# Nanobody design against a melibiose operon regulator

The target is the regulator of the melibiose operon from Photobacterium profundum.

Target sequence: MRIAVKELNDKVGIKNVDHSANNIMSEVLLYISRNFRSNIKTRDIAEHLGLSPNYVTNIFTKNLGITIRQYILNLRVSYAKTLLIDTSLNITEIIYLSGFFSKNSFYLDFNHIAGCSPKDYSKSGFVVKLY

Starting nanobody, numbered sequentially: QVQLVETGGGSVQAGDSLTLSCAASERLSDDTDVGWYRQVPGKEREPVAALWPRKGKPNYADSVEGRFTISRDNAKNTMYLRMSSLKPEDTAVYYCAAYSIDFRRGTRSYWGQGTQVTVSS

Backbone model:
């Protein structure tokens, strides 16, 4: 199926529209993966890639169905989960290392995304690691 | 073992500028997270500025954004906090911190001893 789509695009003279968008999407995701703990905005991603912010927003939502902000929050919470399980850092350090600069925002977003408190998450992971 | 040493603290007047330095005893990798915290006696230590990752766009606390700038000089193995338009509310002990987060080899955190900044009206 993927090969057939490529052949069709070549035959009708449509070049790299989907491939170009997929390459750009990969670069957006790579930039976010390296920078999600920093205070980055869509403008920063667009500037890095030499694109307009509107184009970046549109391609991102089209491909993933969520906003860039929500994607970044998911990554920050995932990083916090890893720190809670794999380190002895205190909760204040984990919050700020994960890219949150508000404790209130962290507790709300963590609970929303993870479905439990950071304390409860840490306890479940600690039990798993011991056994 | 990495040691961090802060210098540059002191007493200044409101509106003045001051630059803090944090020298590391060994080269820190480009992946080392670095930042500044501050603490007023009787209050929790709070973040001021951070580079996570160190090469990324800096993060600042709302109370200092636009006035403070975090930077680093890899050749000197030193990071800086340039503080301008200082206010009495910026009076605190300032700490630099570095974190080596390595899930295979373990996570290590390093803190300086702190340097006092006092801003008078």
């Amino acid at each position: 199926m993927r090969i057939a789509v490529k052949e069709l695009n070549d035959k009708v003279g449509i070049k790299n529209v989907d491939h170009s968008a997929n390459n750009i999407m990969s670069e957006v995701l790579l930039y976010i993966s390296r920078n999600f703990r920093s205070n980055i905005k869509t403008r920063d991603i667009a500037e890095h890639l030499g694109l307009s912010p509107n184009y970046v927003t549109n391609i991102f939502t089209k491909n993933l169905g969520i906003t860039i902000r929500q994607y970044i929050l998911n990554l920050r919470v995932s990083y916090a989960k890893t720190l809670l399980i794999d380190t002895s850092l205190n909760i204040t350090e984990i919050i700020y290392l994960s890219g949150f600069f508000s404790k209130n925002s962290f507790y709300l977003d963590f609970n929303h995304i993870a479905g439990c408190s950071p304390k409860d998450y840490s306890k479940s992971g600690f039990v798993v690691k011991l056994y | 073992q990495v040691q961090l040493v802060e210098t540059g603290g002191g007493s200044v007047q409101a509106g003045d500028s001051l630059t803090l330095s944090c020298a590391a005893s060994e080269r820190l990798s480009d992946d080392t997270d670095v930042g500044w915290y501050r603490q007023v006696p009787g209050k929790e230590r709070e973040p001021v500025a951070a580079l996570w990752p160190r090469k990324g766009k800096p993060n600042y606390a709302d109370s200092v954004e636009g006035r403070f700038t975090i930077s680093r000089d890899n050749a000197k193995n030193t990071m800086y906090l340039r503080m301008s338009s200082l206010k009495p509310e910026d009076t605190a002990v300032y700490y630099c911190a570095a974190y080596s987060i390595d899930f295979r080899r373990g996570t290590r955190s390093y803190w300086g001893q702190g340097t006092q900044v006092t801003v008078s009206s």

All structures and outcomes here are computed predictions, untested by experiment.

## CDR2 and the end of CDR3

Is complex formation favoured by the nanobody replacement W52V, in CDR2?

Result: Favoured, by prediction, and the variant is carried forward. Valine keeps tryptophan's packing against target R37 and L97 and its backbone hydrogen bond to S38, but loses Y96. Binder I101 also leaves target L97. These contacts do not explain the gain.

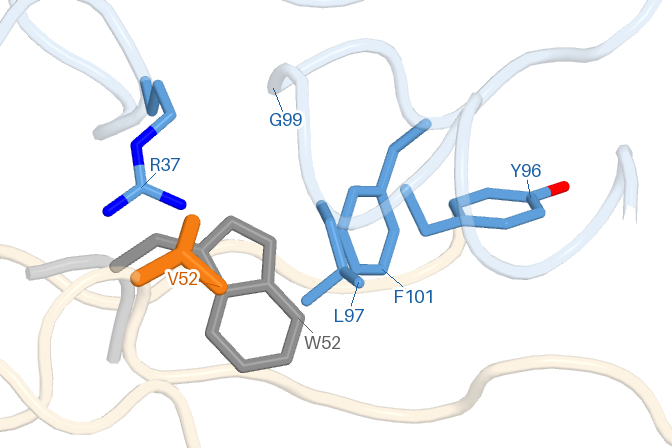
W52V near target R37, Y96 and L97, with the old side chain gray, the new one orange and target residues blue. Each close-up shows one of several predicted models, with close polar atoms joined by dashes; only those that persist from model to model count as bonds in the text.

How does a variant with P58A in CDR2 and S109K in CDR3 compare with the best design so far?

Result: It has better predicted affinity, and both replacements stay. Position 58 only grazes target N39 either way. S109 had no lasting contact, whereas lysine forms a salt bridge with target E93, a plausible but unisolated source of the gain.

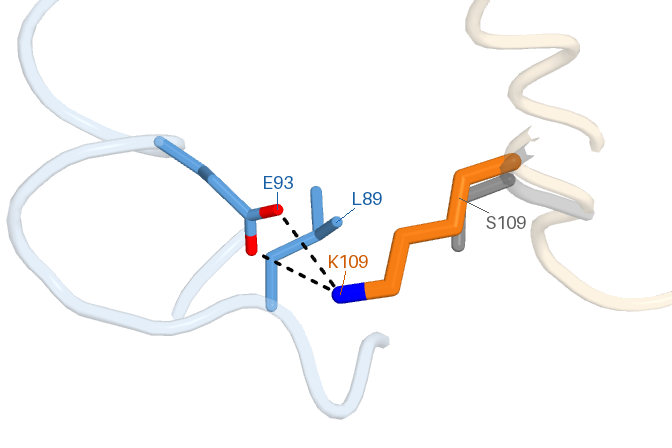
S109K beside target L89 and E93.

## CDR2 against target R37, S38 and N39

Is V52Q likely to strengthen binding?

Result: No, it is predicted to weaken it greatly. Glutamine touches target R37 and S38 but loses L97 and the backbone bond to S38. A polar amide probably suits that leucine poorly.

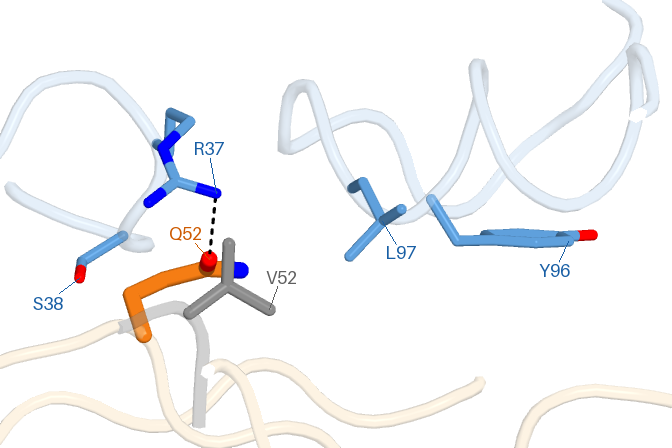
V52Q among target R37, S38 and L97.

If we introduce N59R, should we expect improvement?

Result: No, expect a steep decline. Asparagine hydrogen-bonds to the target's R37 backbone and rests against N39 and F101. With arginine, the model cannot place this binder reliably, so the cause is unclear.

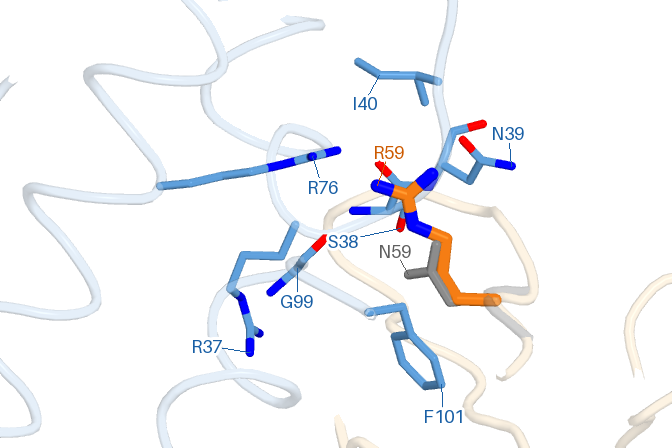
N59R overlaid on the earlier pose, near target R37, N39 and R76.

How does a variant with A50S and V52Y, both in CDR2, bind?

Result: Far more weakly in the prediction, with no dependable arrangement. A50 lay against target F101 and V52 against L97. Adding hydroxyls beside these nonpolar groups may be costly, though either replacement could be responsible.

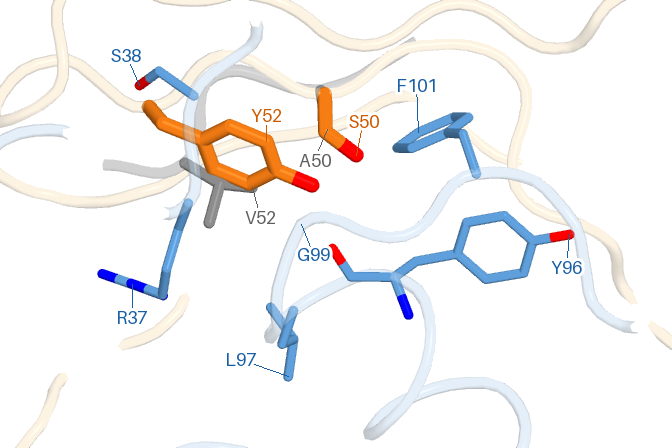
V52Y and A50S overlaid on the earlier pose, near target L97 and F101.

How does restoring two starting residues, through V52W and A58P, alter the interaction?

Result: The predicted interaction is diminished. Tryptophan still meets target R37 and L97, but the backbone bond to S38 disappears, and proline makes no consistent contact.

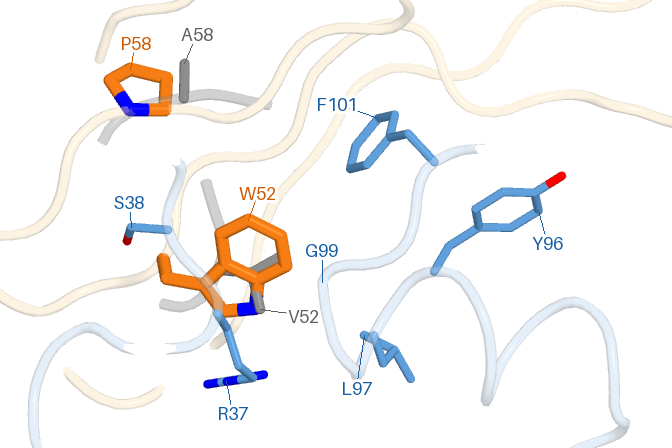
V52W and A58P near target R37, S38 and L97.

Is complex formation favoured by V52W, K55A and N59R together?

Result: It is predicted to be favoured, and all three are kept. W52 now hydrogen-bonds to target S38 and the R37 backbone. R59 trades asparagine's bond to R37 for one to the G99 backbone and lies along S38, N39 and F101, despite the like charge of target R76 nearby.

A55 brushes target R34 and N35, where lysine had no stable contact, and binder G56 and K57 gain backbone bonds to N35. The loop appears to settle differently, accommodating an arginine that fared badly alone.

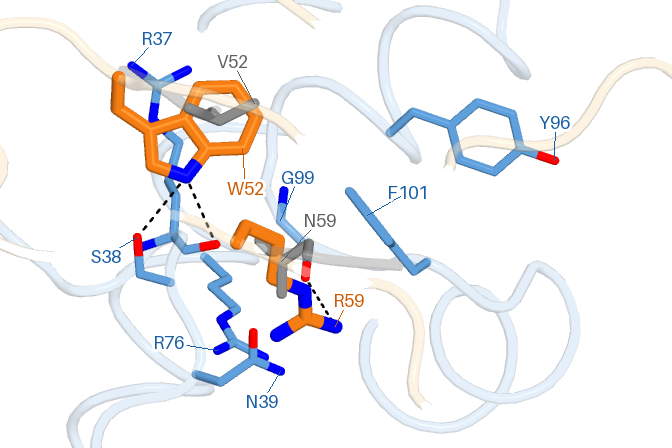
N59R and V52W near target R37, S38, G99 and F101.

How does W52V now compare with the best design so far?

Result: Its predicted affinity falls far short, and no reliable complex emerges. Valine lacks the ring and NH with which tryptophan can both pack and hydrogen-bond around target R37 and S38. The replacement that helped alongside N59 hurts here, suggesting that R59 depends on W52.

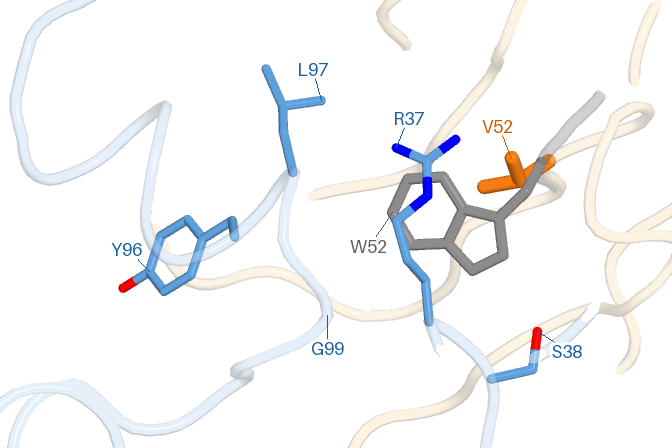
W52V overlaid on the earlier pose, near target R37, S38 and L97.

## The CDR2 turn and the CDR3 face

Are G56D in CDR2, with I101V and F103Y in CDR3, likely to strengthen binding?

Result: No, they probably weaken it sharply, leaving the binder's placement uncertain. G56 bonded to target N35, I101 touched L83, and F103 covered T82, D86 and T87. Added charge, a shorter side chain or an extra hydroxyl could each interfere.

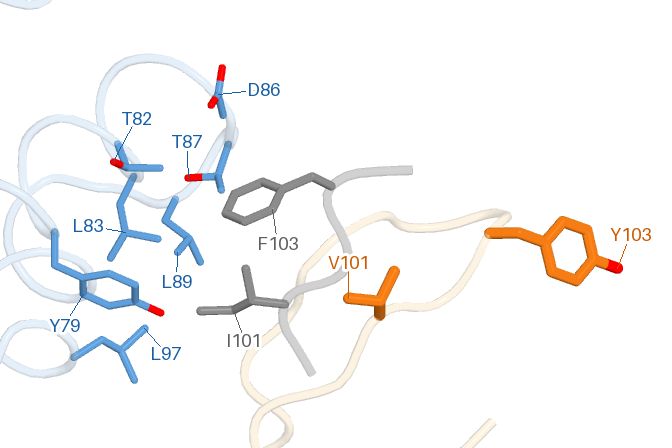
F103Y and I101V overlaid on the earlier pose, near target T82, L83 and D86.

Should we expect improvement from R54G, G56V and R59N in CDR2?

Result: No, expect a decline. Position 54 remains marginal. V56 keeps the backbone bond to target N35 and adds Y31, while N59 bonds to the R37 and G99 backbones. However, binder W52 loses its bond to target S38, and binder K57 loses N35 and I40, which may outweigh the gains.

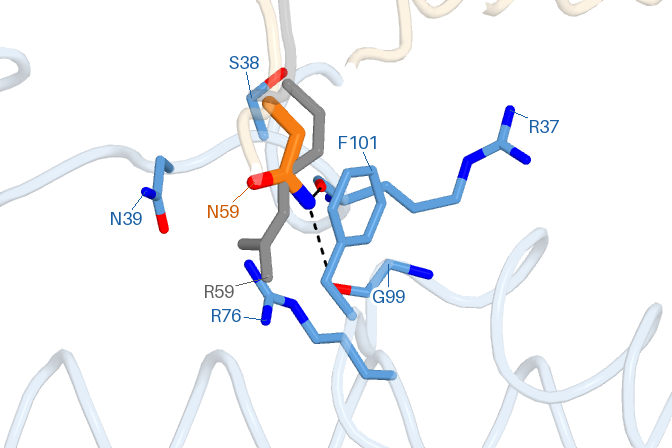
R59N near target R37, G99 and F101.

How does a variant with A50M, G56H and K109W bind?

Result: Much more weakly by prediction, without a settled position. Tryptophan cannot reproduce K109's salt bridge to target E93. Methionine and histidine also add bulk near target F101 and N35, so the blame cannot be assigned.

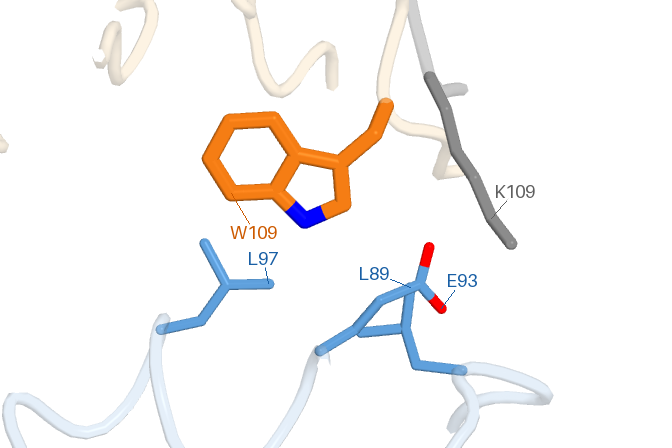
K109W overlaid on the earlier pose, beside target E93.

How does Y99L, in CDR3, alter the interaction?

Result: The modelled interaction is greatly diminished, and the docking is unreliable. Tyrosine lies against target L89, E93 and L97 and hydrogen-bonds to E93. Leucine remains hydrophobic but offers neither ring nor hydroxyl, and probably cannot serve this mixed surface.

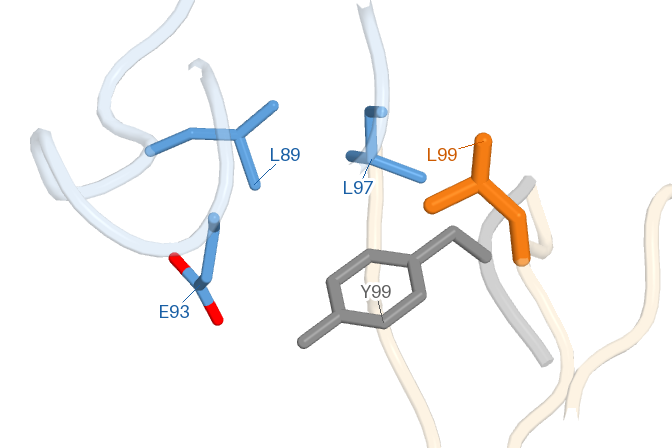
Y99L overlaid on the earlier pose, near target L89, E93 and L97.

Is complex formation favoured by G56N with A58P?

Result: Favoured, according to the model, and both are carried forward. N56 retains glycine's backbone bond to target N35, adds a side-chain bond, and nestles against Y31 and N35. P58 makes a backbone bond to S38, which alanine only skimmed. Binder R59 gains a bond to the target's R37 backbone, although K57 leaves I40. The richer polar network probably explains the improvement.

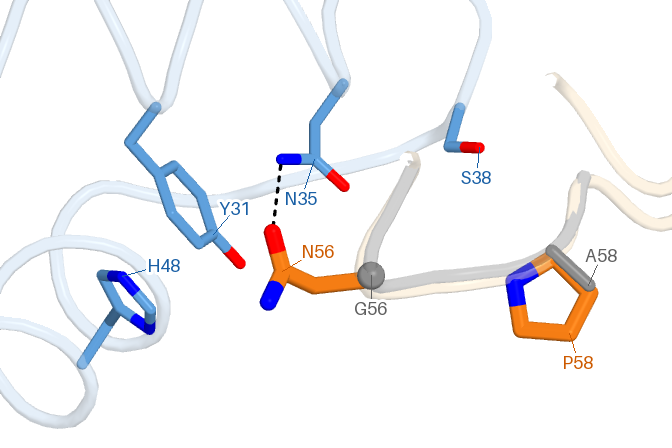
G56N and A58P near target Y31, N35 and S38.

## Charged and aromatic contacts across the loops

How does R59Y compare with the best design so far?

Result: It falls well short in predicted affinity. Tyrosine contacts target N39, Y96 and F101 but forfeits arginine's bonds to the R37 and G99 backbones. Binder P47, in the framework, also loses target F101. Backbone hydrogen bonding seems to matter more here than aromatic packing.

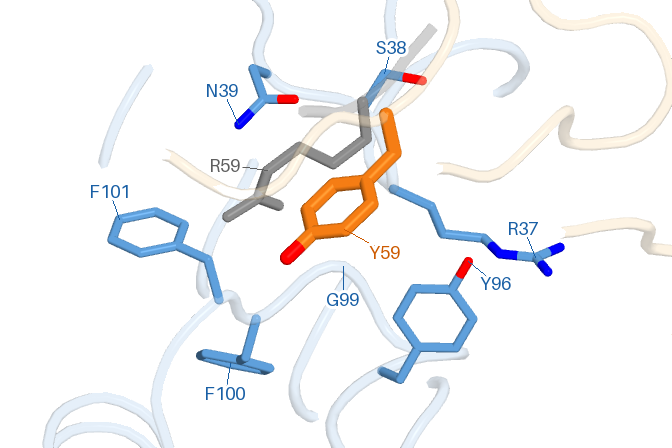
R59Y near target R37, Y96, G99 and F101.

Are D33R in CDR1 and Y99W likely to strengthen binding?

Result: No, much weaker binding is predicted, with no trustworthy arrangement. D33 formed a salt bridge with target R37, which arginine would repel. Tryptophan is bulkier than Y99 and lacks its hydroxyl for target E93. Either could account for the loss.

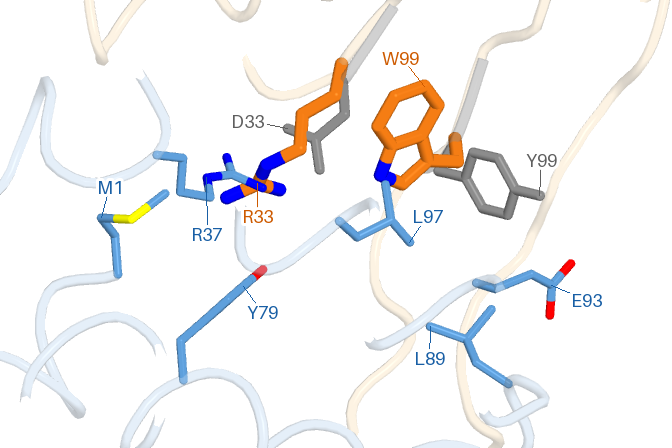
Y99W and D33R overlaid on the earlier pose, near target R37 and E93.

Should we expect improvement from P58L, F103I and T107Y?

Result: No, expect a large decline. The binder docks differently, with L58 leaving target S38 for K129 and Y131. I103 loses phenylalanine's patch around target T82, L83, D86 and T87, and Y107 moves onto it and Y79, abandoning threonine's contact with L89. These new contacts evidently do not compensate.

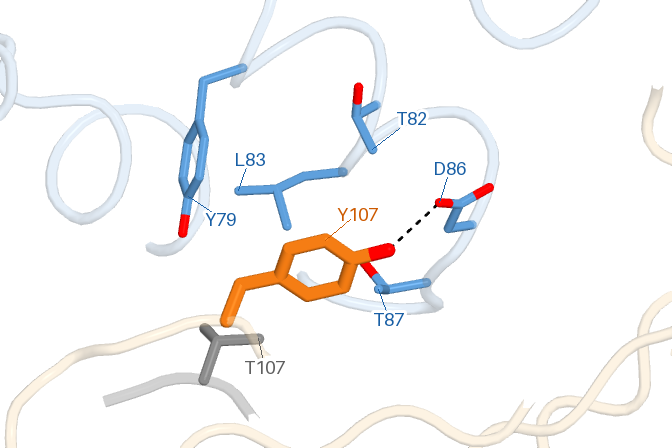
T107Y near target Y79, T82 and D86, with the two binders superimposed.

How does the Y99G variant bind?

Result: Far more weakly, the model suggests, and it cannot be positioned with confidence. Glycine removes the entire side chain that met target L89, E93 and L97, reinforcing the case for tyrosine.

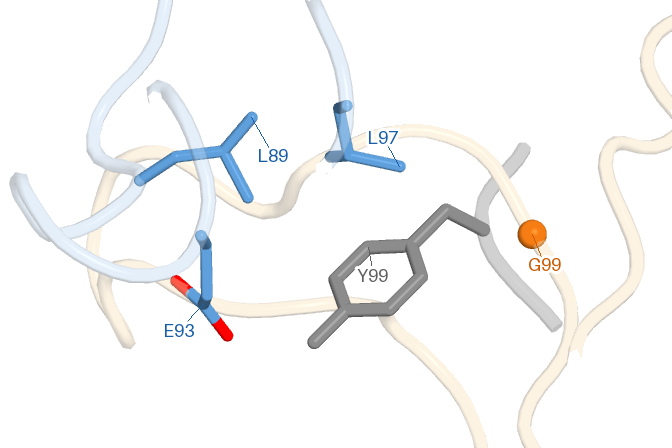
Y99G overlaid on the earlier pose, near target L89, E93 and L97.

How do W52M, N56V and R59N alter the interaction?

Result: The predicted interaction is severely diminished. M52 keeps the packing on target R37 and L97, and V56 keeps Y31, but both lose their hydrogen bonds. N59 bonds to the target's R37 and N39 backbones but no longer to G99. New contacts from binder A49 and A50 around target Y96 apparently cannot offset the thinner polar network.

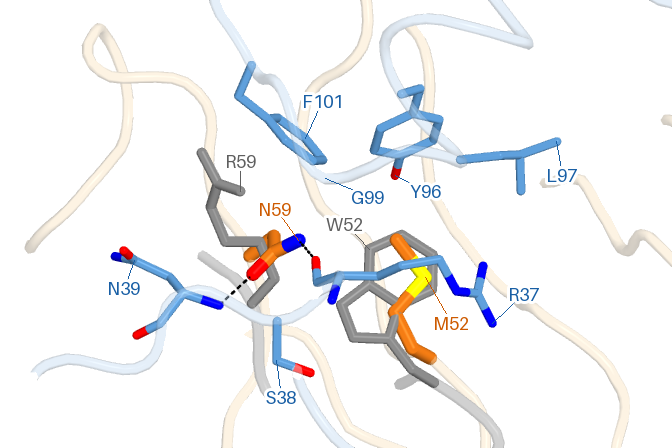
R59N and W52M near target R37, S38 and G99.

## The assembled interface

The best design overall is the variant made with G56N and A58P. It differs from the start by K55A, G56N, N59R and S109K, and is predicted to bind far better, with a confidently modelled interface.

Final sequence: QVQLVETGGGSVQAGDSLTLSCAASERLSDDTDVGWYRQVPGKEREPVAALWPRANKPRYADSVEGRFTISRDNAKNTMYLRMSSLKPEDTAVYYCAAYSIDFRRGTRKYWGQGTQVTVSS

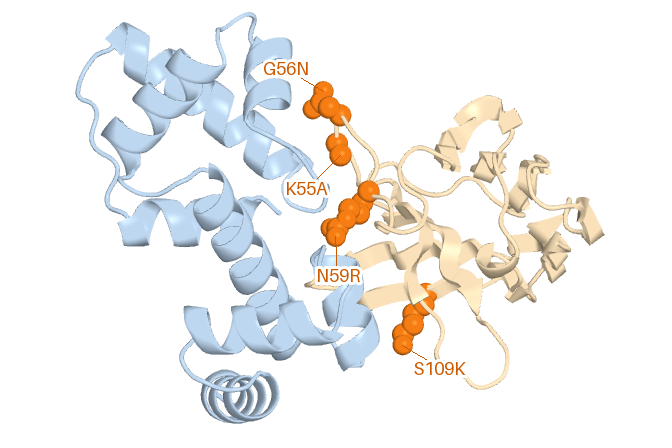
The final complex, with the target pale blue, the binder pale orange and side chains that differ from the start as orange spheres.

## What this target wants

The predictions favor a CDR2 that hydrogen-bonds to target N35, R37, S38 and G99. Binder W52 and R59 work as a pair, supported by a small amide at 56 and the backbones of K57 and P58. Valine at 52 is favored only in designs with N59.

In CDR3, they favor tyrosine at 99 against target L89, E93 and L97, with lysine at 109 pairing with E93. The best design also retains I101 and F103 around target L83, P47 against Y96 and F101, and salt bridges from binder D33, E44 and K57 to target R37, K103 and D44, respectively, though none of these is tested alone.

The predictions argue against shrinking Y99, placing glutamine at 52, or trading CDR2's hydrogen bonds for packing alone. They also favor judging neighbouring positions together, since the same replacement can help in one setting and hurt in another.